Student: What are we starting from, and how does it sit on the target?

The target is a VPS37 C-terminal domain-containing protein from Caenorhabditis: MATQLEAMHMELARMDQELADLEVQLVDAHNDFDEFVGDFIDRGLPIQEGDFPDFLEHVDRIITLKERQNALEDRKAALERRVSDSCLVSPCPRLF

The starting binder is a nanobody: EVQLVESGGGLVQAGGSLRLSCVASGITSPDHALAWYRQPPGNERDWVATIFRTVTVYADSVKGRFTVSRDNAKNTLYLQMNSLEPEDTATYYCWDFNRRIWGQGTLVTVSS

Structure prediction before any mutation:
């Protein structure tokens, strides 16, 4: 019981680190998109059909990272519920 | 389950205007990339326009005539089509890049 609960808390910590890494990548992806759009604005040029593949590549990167973040958040929430259920049976150690 | 439902299609004379709507059942956020595609009779589905946040991109064949917009409060994507030509005759579909889902389509027929 205690060893299993410790393993769950270690996995939660690992998930938190992975979420932090994803957030950095999301910030970078948003910045890259803003720079892509900003380059057209700075040159006074519209984004045209020929630019759509590059536009979509930036958008797809943001979408993909967000999907990974959402999936990991869902997995984390499920594990948090398991930890909480274990605490109802026995006292939870304080993580901090 | 999330669905996209297009409406507003119909028969219109060349030079006319039509406004299409695509209502998302479920949540459509400003962070979703949404698009209009069209399938002319007997042809493949062609990209028409995309909106992501405040940025819009148009196919050259519709630029200046069509305007894509969204109303996030109503979970609705719009396509305003002006100066319609017979070549615009197609079934129009909305697409959600995030959810990777299509609507059922709405038929637009432009007569000369």
């Amino acid at each position: 019981m205690a060893t299993q609960l410790e393993a769950m808390h270690m996995e939660l910590a690992r998930m938190d680190q992975e979420l932090a890494d994803l957030e950095v990548q999301l910030v970078d992806a948003h910045n890259d998109f803003d720079e892509f759009v900003g380059d057209f604005i700075d040159r006074g040029l519209p984004i045209q059909e020929g630019d759509f593949p590059d536009f979509l590549e930036h958008v797809d990167r943001i979408i993909t990272l967000k999907e990974r973040q959402n999936a990991l958040e869902d997995r984390k929430a499920a594990l948090e519920r398991r930890v909480s259920d274990s605490c109802l049976v026995s006292p939870c150690p304080r993580l901090f | 389950e999330v669905q996209l439902v297009e409406s507003g299609g119909g028969l219109v004379q060349a030079g006319g205007s039509l406004r299409l709507s695509c209502v998302a059942s479920g949540i459509t956020s400003p962070d979703h990339a949404l698009a209009w595609y069209r399938q002319p009779p007997g042809n493949e589905r062609d990209w028409v326009a995309t909106i992501f946040r405040t940025v819009t991109v148009y196919a050259d064949s519709v630029k200046g005539r069509f305007t894509v917009s969204r109303d996030n409060a109503k979970n609705t994507l719009y396509l305003q089509m002006n100066s319609l030509e017979p070549e615009d005759t197609a079934t129009y579909y909305c697409w959600d890049f995030n959810r990777r889902i299509w609507g059922q389509g709405t038929l637009v027929t432009v007569s000369s």

Tutor: Nothing here was measured: the structures and outcomes all come from a prediction model. Numbering runs sequentially along each chain, with no antibody scheme.

The binder's CDR2 residues T50, F52, V55 and V57 cover a mostly helical, hydrophobic patch formed by target F33, V37, I47, F52, F55, V59 and I62, with R53 at its edge. Binder framework residues W47 and D60 meet target E49, while CDR3 reaches target L56, I63 and E67.

Student: The first trial is N98→D. Binder N98 rests against target I63. What happens?

Tutor: Predicted binding is about the same. The aspartate keeps I63 and adds a salt bridge to target K66, perhaps too exposed to water to count for much. The parent sequence, our best design so far, stays as it is.

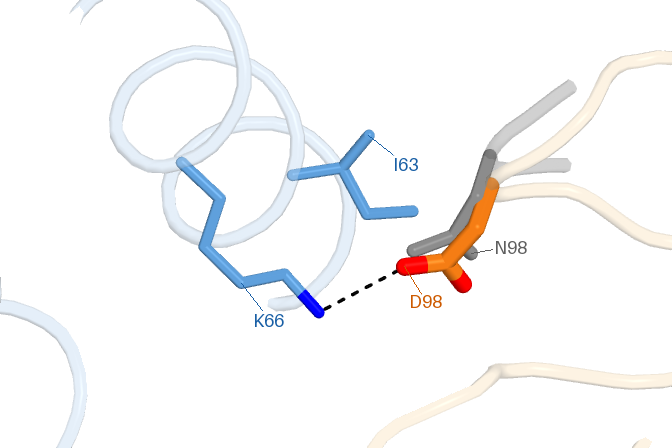
N98→D beside target I63 and K66, with the old side chain gray, the new one orange and target residues blue. The close-ups each come from a single predicted structure, whose polar contacts are dashed; the text follows the consensus of the predictions, so the two can differ.

Student: What about V57→Y/F97→V? Binder V57 touches target I47, F52 and F55, and binder F97 touches target L56.

Tutor: That is a large predicted loss, and the model cannot place the binder with confidence. Tyrosine may crowd the valine's space, or the smaller residue at 97 may lose L56; we cannot separate the two.

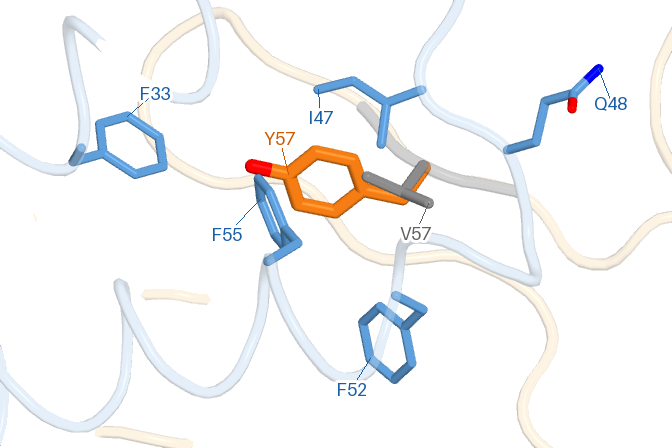
V57→Y laid onto the earlier pose, near target I47, F52 and F55.

Student: Next is F52→T/R53→N. Binder F52 lies against target F33, V59 and I62, while R53 hydrogen-bonds to target H30 and pairs with D34.

Tutor: It is expected to be a much weaker binder, with no reliable pose. Threonine probably cannot fill the ring's hydrophobic space, though the shorter residue at 53 could contribute too.

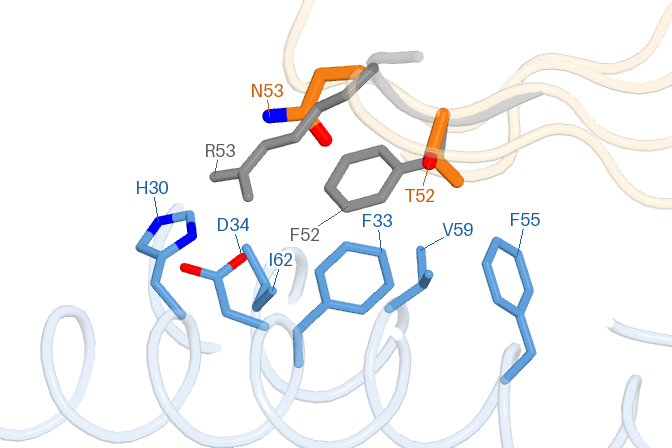
F52→T/R53→N laid onto the earlier pose, near target H30, F33, D34, V59 and I62.

Student: And R53→F/N98→V, replacing the binder's contacts with target H30, D34 and I63?

Tutor: It comes out far behind in the prediction, and its placement is uncertain. Both changes remove polar groups and alter side-chain shape, so either could be responsible.

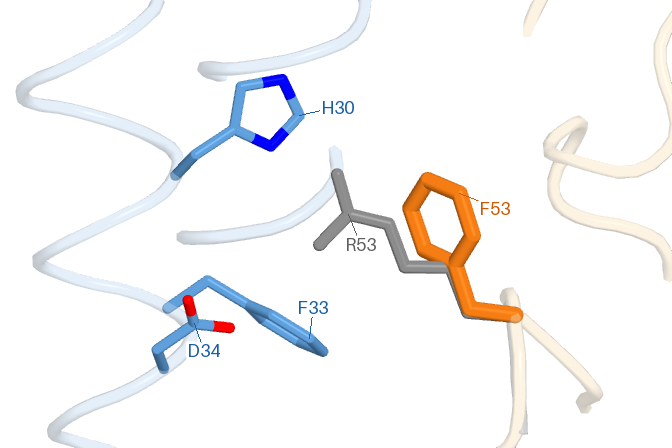
R53→F laid onto the earlier pose, near target H30, F33 and D34.

Student: How does V55→F/N98→R fare? Binder V55 sits among target F33, V37 and F55, and N98 is on target I63.

Tutor: It is far less likely to bind, by the model, which finds no convincing arrangement. A ring may be too bulky at 55, and arginine at 98 might repel target K66.

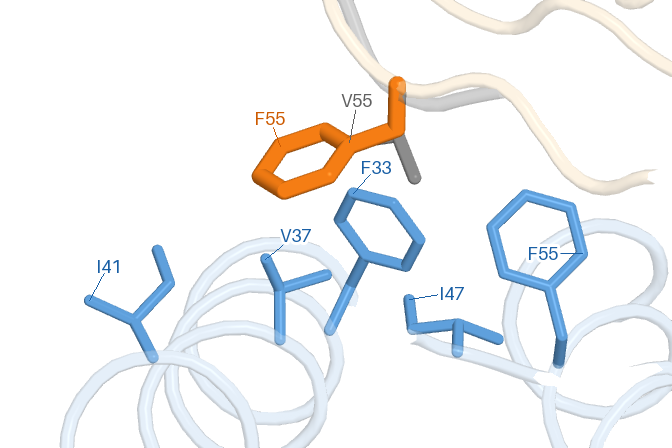
V55→F laid onto the earlier pose, near target F33, V37 and F55.

Student: What does R53→P do alone, at the position facing target H30 and D34?

Tutor: It is predicted to weaken binding greatly, again without a dependable pose. Besides dropping the polar contacts, proline restricts the backbone and removes its amide hydrogen, which may distort CDR2.

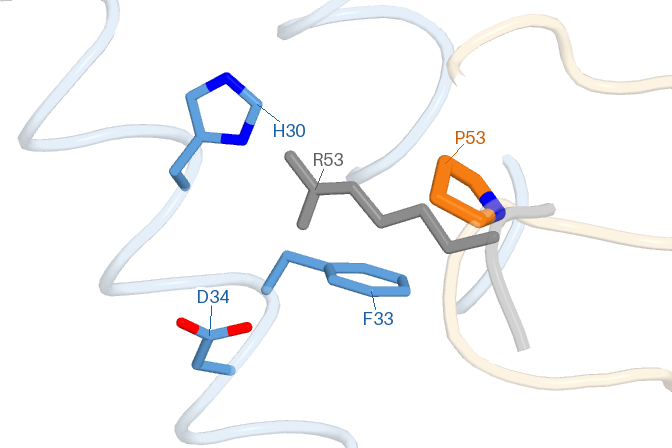
R53→P laid onto the earlier pose, near target H30, F33 and D34.

Student: Then F97→H, changing the binder ring that leans on target L56?

Tutor: This is a predicted gain, and it becomes the parent sequence. Histidine keeps L56 and adds a hydrogen bond to target D60. The spot lies between hydrophobic and acidic surfaces, so a polar ring plausibly suits both.

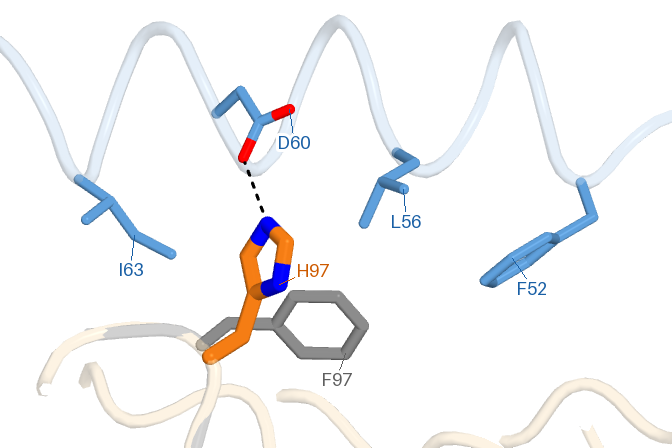
F97→H beside target L56 and D60.

Student: What about F52→A/V55→I? Both binder residues touch target F33, with F52 also reaching V59 and I62, and V55 reaching V37 and F55.

Tutor: The pair falls far behind in the prediction and has no trustworthy pose. Alanine likely leaves a hollow that one extra carbon at 55 cannot fill, although isoleucine may itself fit poorly.

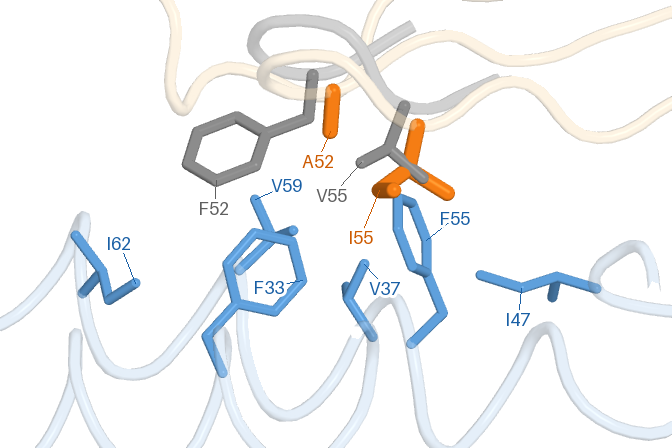
F52→A/V55→I near target F33, V37, F55, V59 and I62.

Student: Now T50→V/V55→R. Binder T50 contacts target F52, and V55 contacts target F33, V37 and F55.

Tutor: A large predicted loss. The valine at 50 touches both target F52 and F55, while the arginine keeps F33 and V37 but loses F55. A charge in this hydrophobic patch is the likelier culprit, though neither change appears alone.

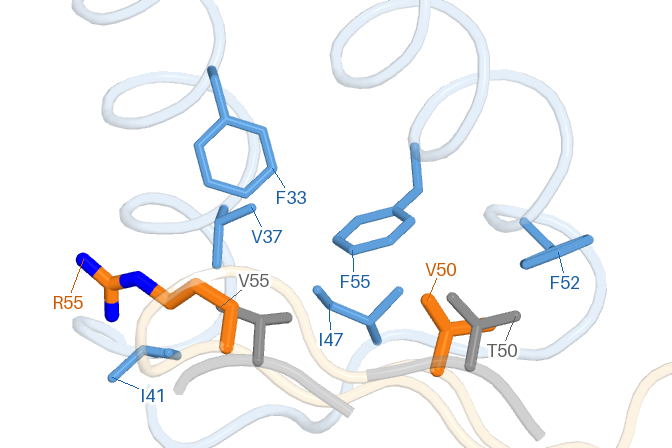
T50→V/V55→R near target F33, V37, F52 and F55.

Student: And R53→L? In the present parent sequence, the arginine holds just its hydrogen bond to target H30.

Tutor: The prediction is essentially level, so the parent sequence stays. Leucine gives up that bond and settles against target F33, apparently an even trade. Arginine's polar contacts therefore seem dispensable here.

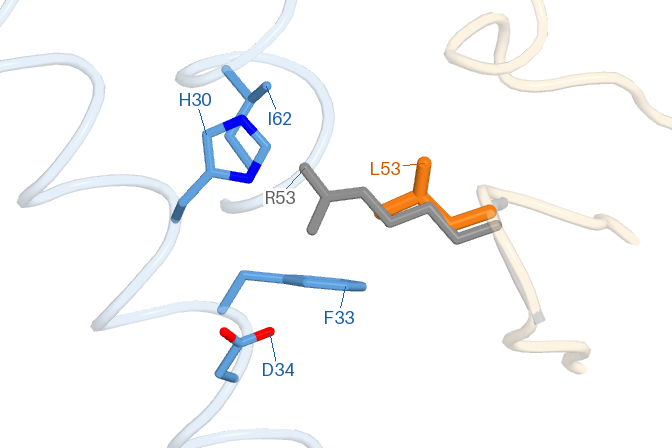
R53→L near target H30, F33 and D34.

Student: What of V55→L/H97→L? Binder V55 meets target F33, V37 and F55, and H97 meets target L56 and D60.

Tutor: It is expected to be a far weaker binder, and the model settles on no firm pose. Leucine cannot make histidine's hydrogen bond, and at 55 it may be the wrong shape.

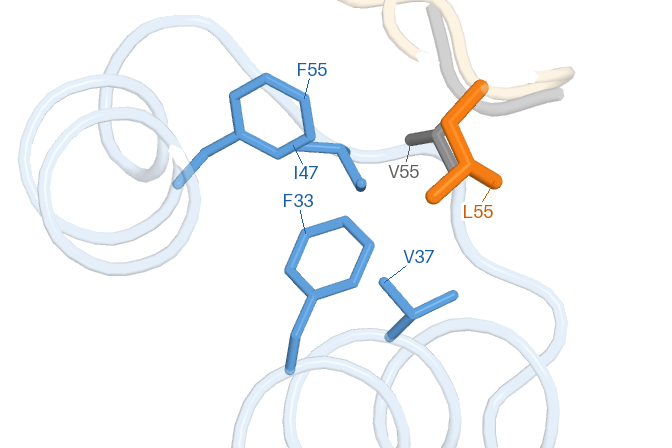
V55→L near target F33, V37, I47 and F55.

Student: Next, A59→L/N98→V. Binder A59 only grazes target E49, and N98 lies on target I63.

Tutor: This comes out behind in the prediction. Position 59 still just brushes E49 and position 98 still touches I63, so the contacts do not explain the drop.

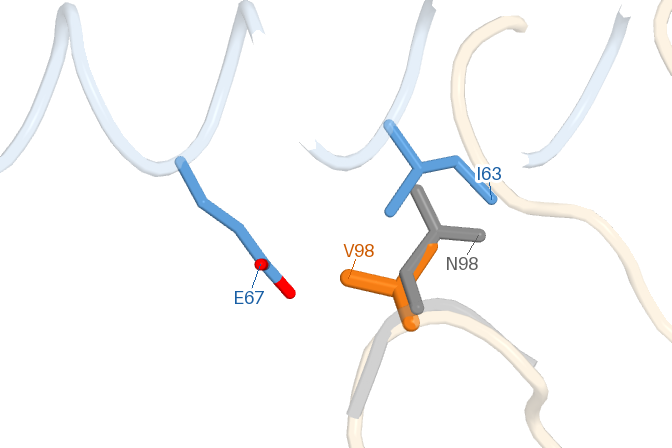
N98→V near target I63 and E67.

Student: How about R53→L/T54→G? Binder R53 bonds to target H30, and T54 has no lasting contact with the target.

Tutor: It is predicted to strengthen binding, and both changes enter the parent sequence. L53 rests on target F33, G54 makes no steady contact, and binder T50 now reaches target F55. Since R53→L alone was level, glycine appears to matter, by itself or with leucine. It may let the loop turn more easily and seat its neighbors better.

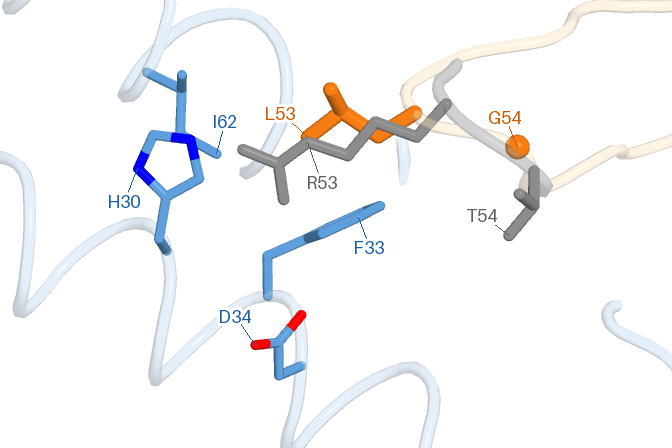
R53→L/T54→G near target H30, F33, D34 and I62.

Student: Then V57→A/N98→D, where the binder's valine touches target I47, F52 and F55, and its asparagine touches target I63?

Tutor: That is much less likely to bind, by the model. Alanine keeps only I47. Binder T50 also loses target F52, and binder F52 loses target F55. D98 keeps I63 and pairs with target K66, and binder H97 gains I63, but these do not compensate. N98→D was neutral in the starting design, which points to the shrunken side chain at 57.

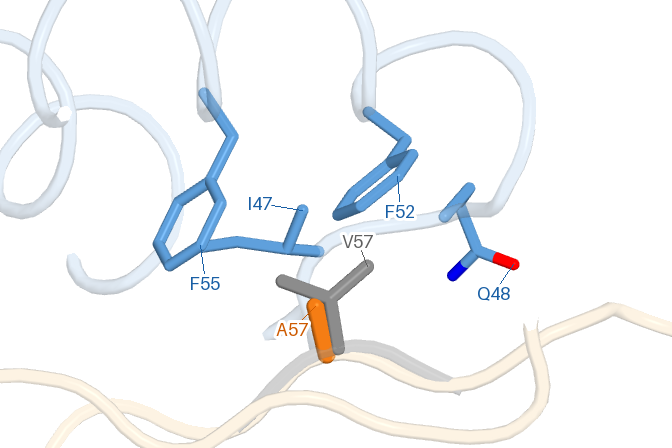
V57→A near target I47, F52 and F55.

Student: What about F52→I/R100→K? Binder F52 now contacts target F33, F55, V59 and I62, while R100 just skims target D60.

Tutor: It is predicted to weaken binding sharply. Isoleucine no longer reaches I62, and lysine makes no steady contact. As R100 was contributing so little contact, losing the broad ring is the more probable cause.

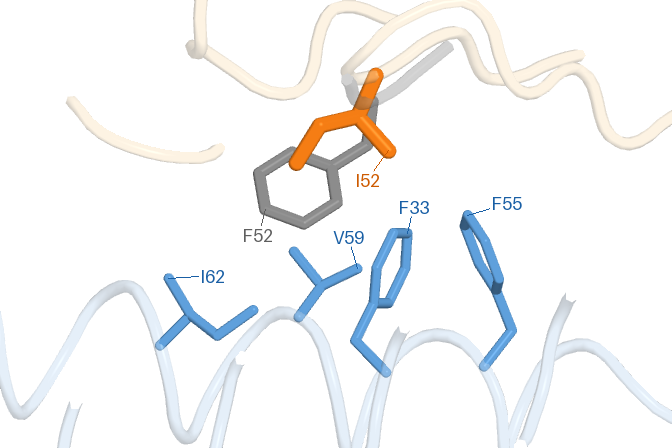
F52→I near target F33, F55, V59 and I62.

Student: And T50→R/L53→V? Binder T50 lies on target F52 and F55, and L53 on target F33.

Tutor: Another large predicted loss, with the binder's position unresolved. A long, charged side chain probably fits badly against those two rings, and valine may be too short to reach F33.

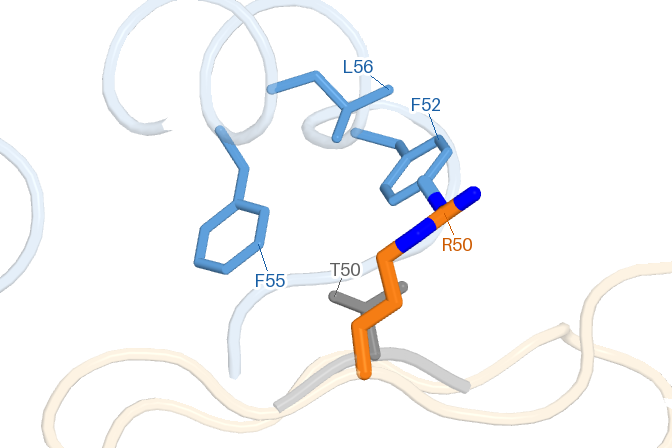
T50→R near target F52, F55 and L56.

Student: What does T28→L/H97→R do? Binder T28 in CDR1 has no regular target contact, and H97 engages target L56 and D60.

Tutor: Predicted binding hardly moves, and the parent sequence is kept. L28 makes no steady contact either. Arginine touches L56 and I63 and forms a salt bridge with target D60, so it seems to do histidine's job by similar means.

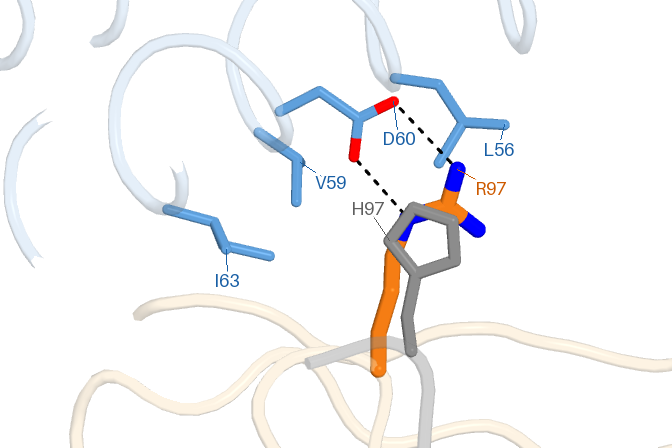
H97→R near target L56, D60 and I63.

Student: Which design is best overall?

Tutor: The one carrying R53→L/T54→G/F97→H. It comes out far ahead of the start in the prediction, and its interface is modelled with confidence.

Its sequence is: EVQLVESGGGLVQAGGSLRLSCVASGITSPDHALAWYRQPPGNERDWVATIFLGVTVYADSVKGRFTVSRDNAKNTLYLQMNSLEPEDTATYYCWDHNRRIWGQGTLVTVSS

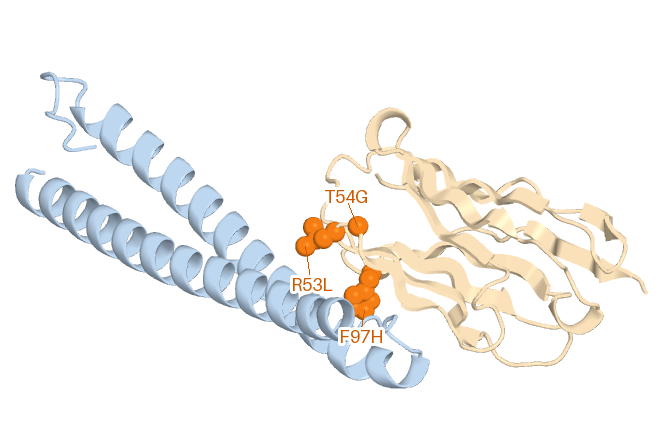
The final complex, with the target pale blue, the binder pale orange and the side chains that differ from the start as orange spheres.

Student: So what does this target want from a binder?

Tutor: The predictions favor a close, uncharged fit to its hydrophobic patch. On the binder, that means phenylalanine at 52 spanning target F33, F55, V59 and I62, valines at 55 and 57, and a compact threonine at 50, with framework W47 against target E49 and F52. Every design altering 50, 52, 55 or 57 falls far behind, though always with a second change present.

At the edges, they favor leucine at binder 53 against target F33, together with glycine at 54. Binder 97 suits a side chain that can both lie on target L56 and donate a hydrogen bond to target D60, as histidine does and arginine appears to.

They argue against proline at 53, against shrinking 52 or 57, and against extra bulk or charge at 50, 55 or 57. An added salt bridge from binder 98 to target K66 brings no predicted benefit.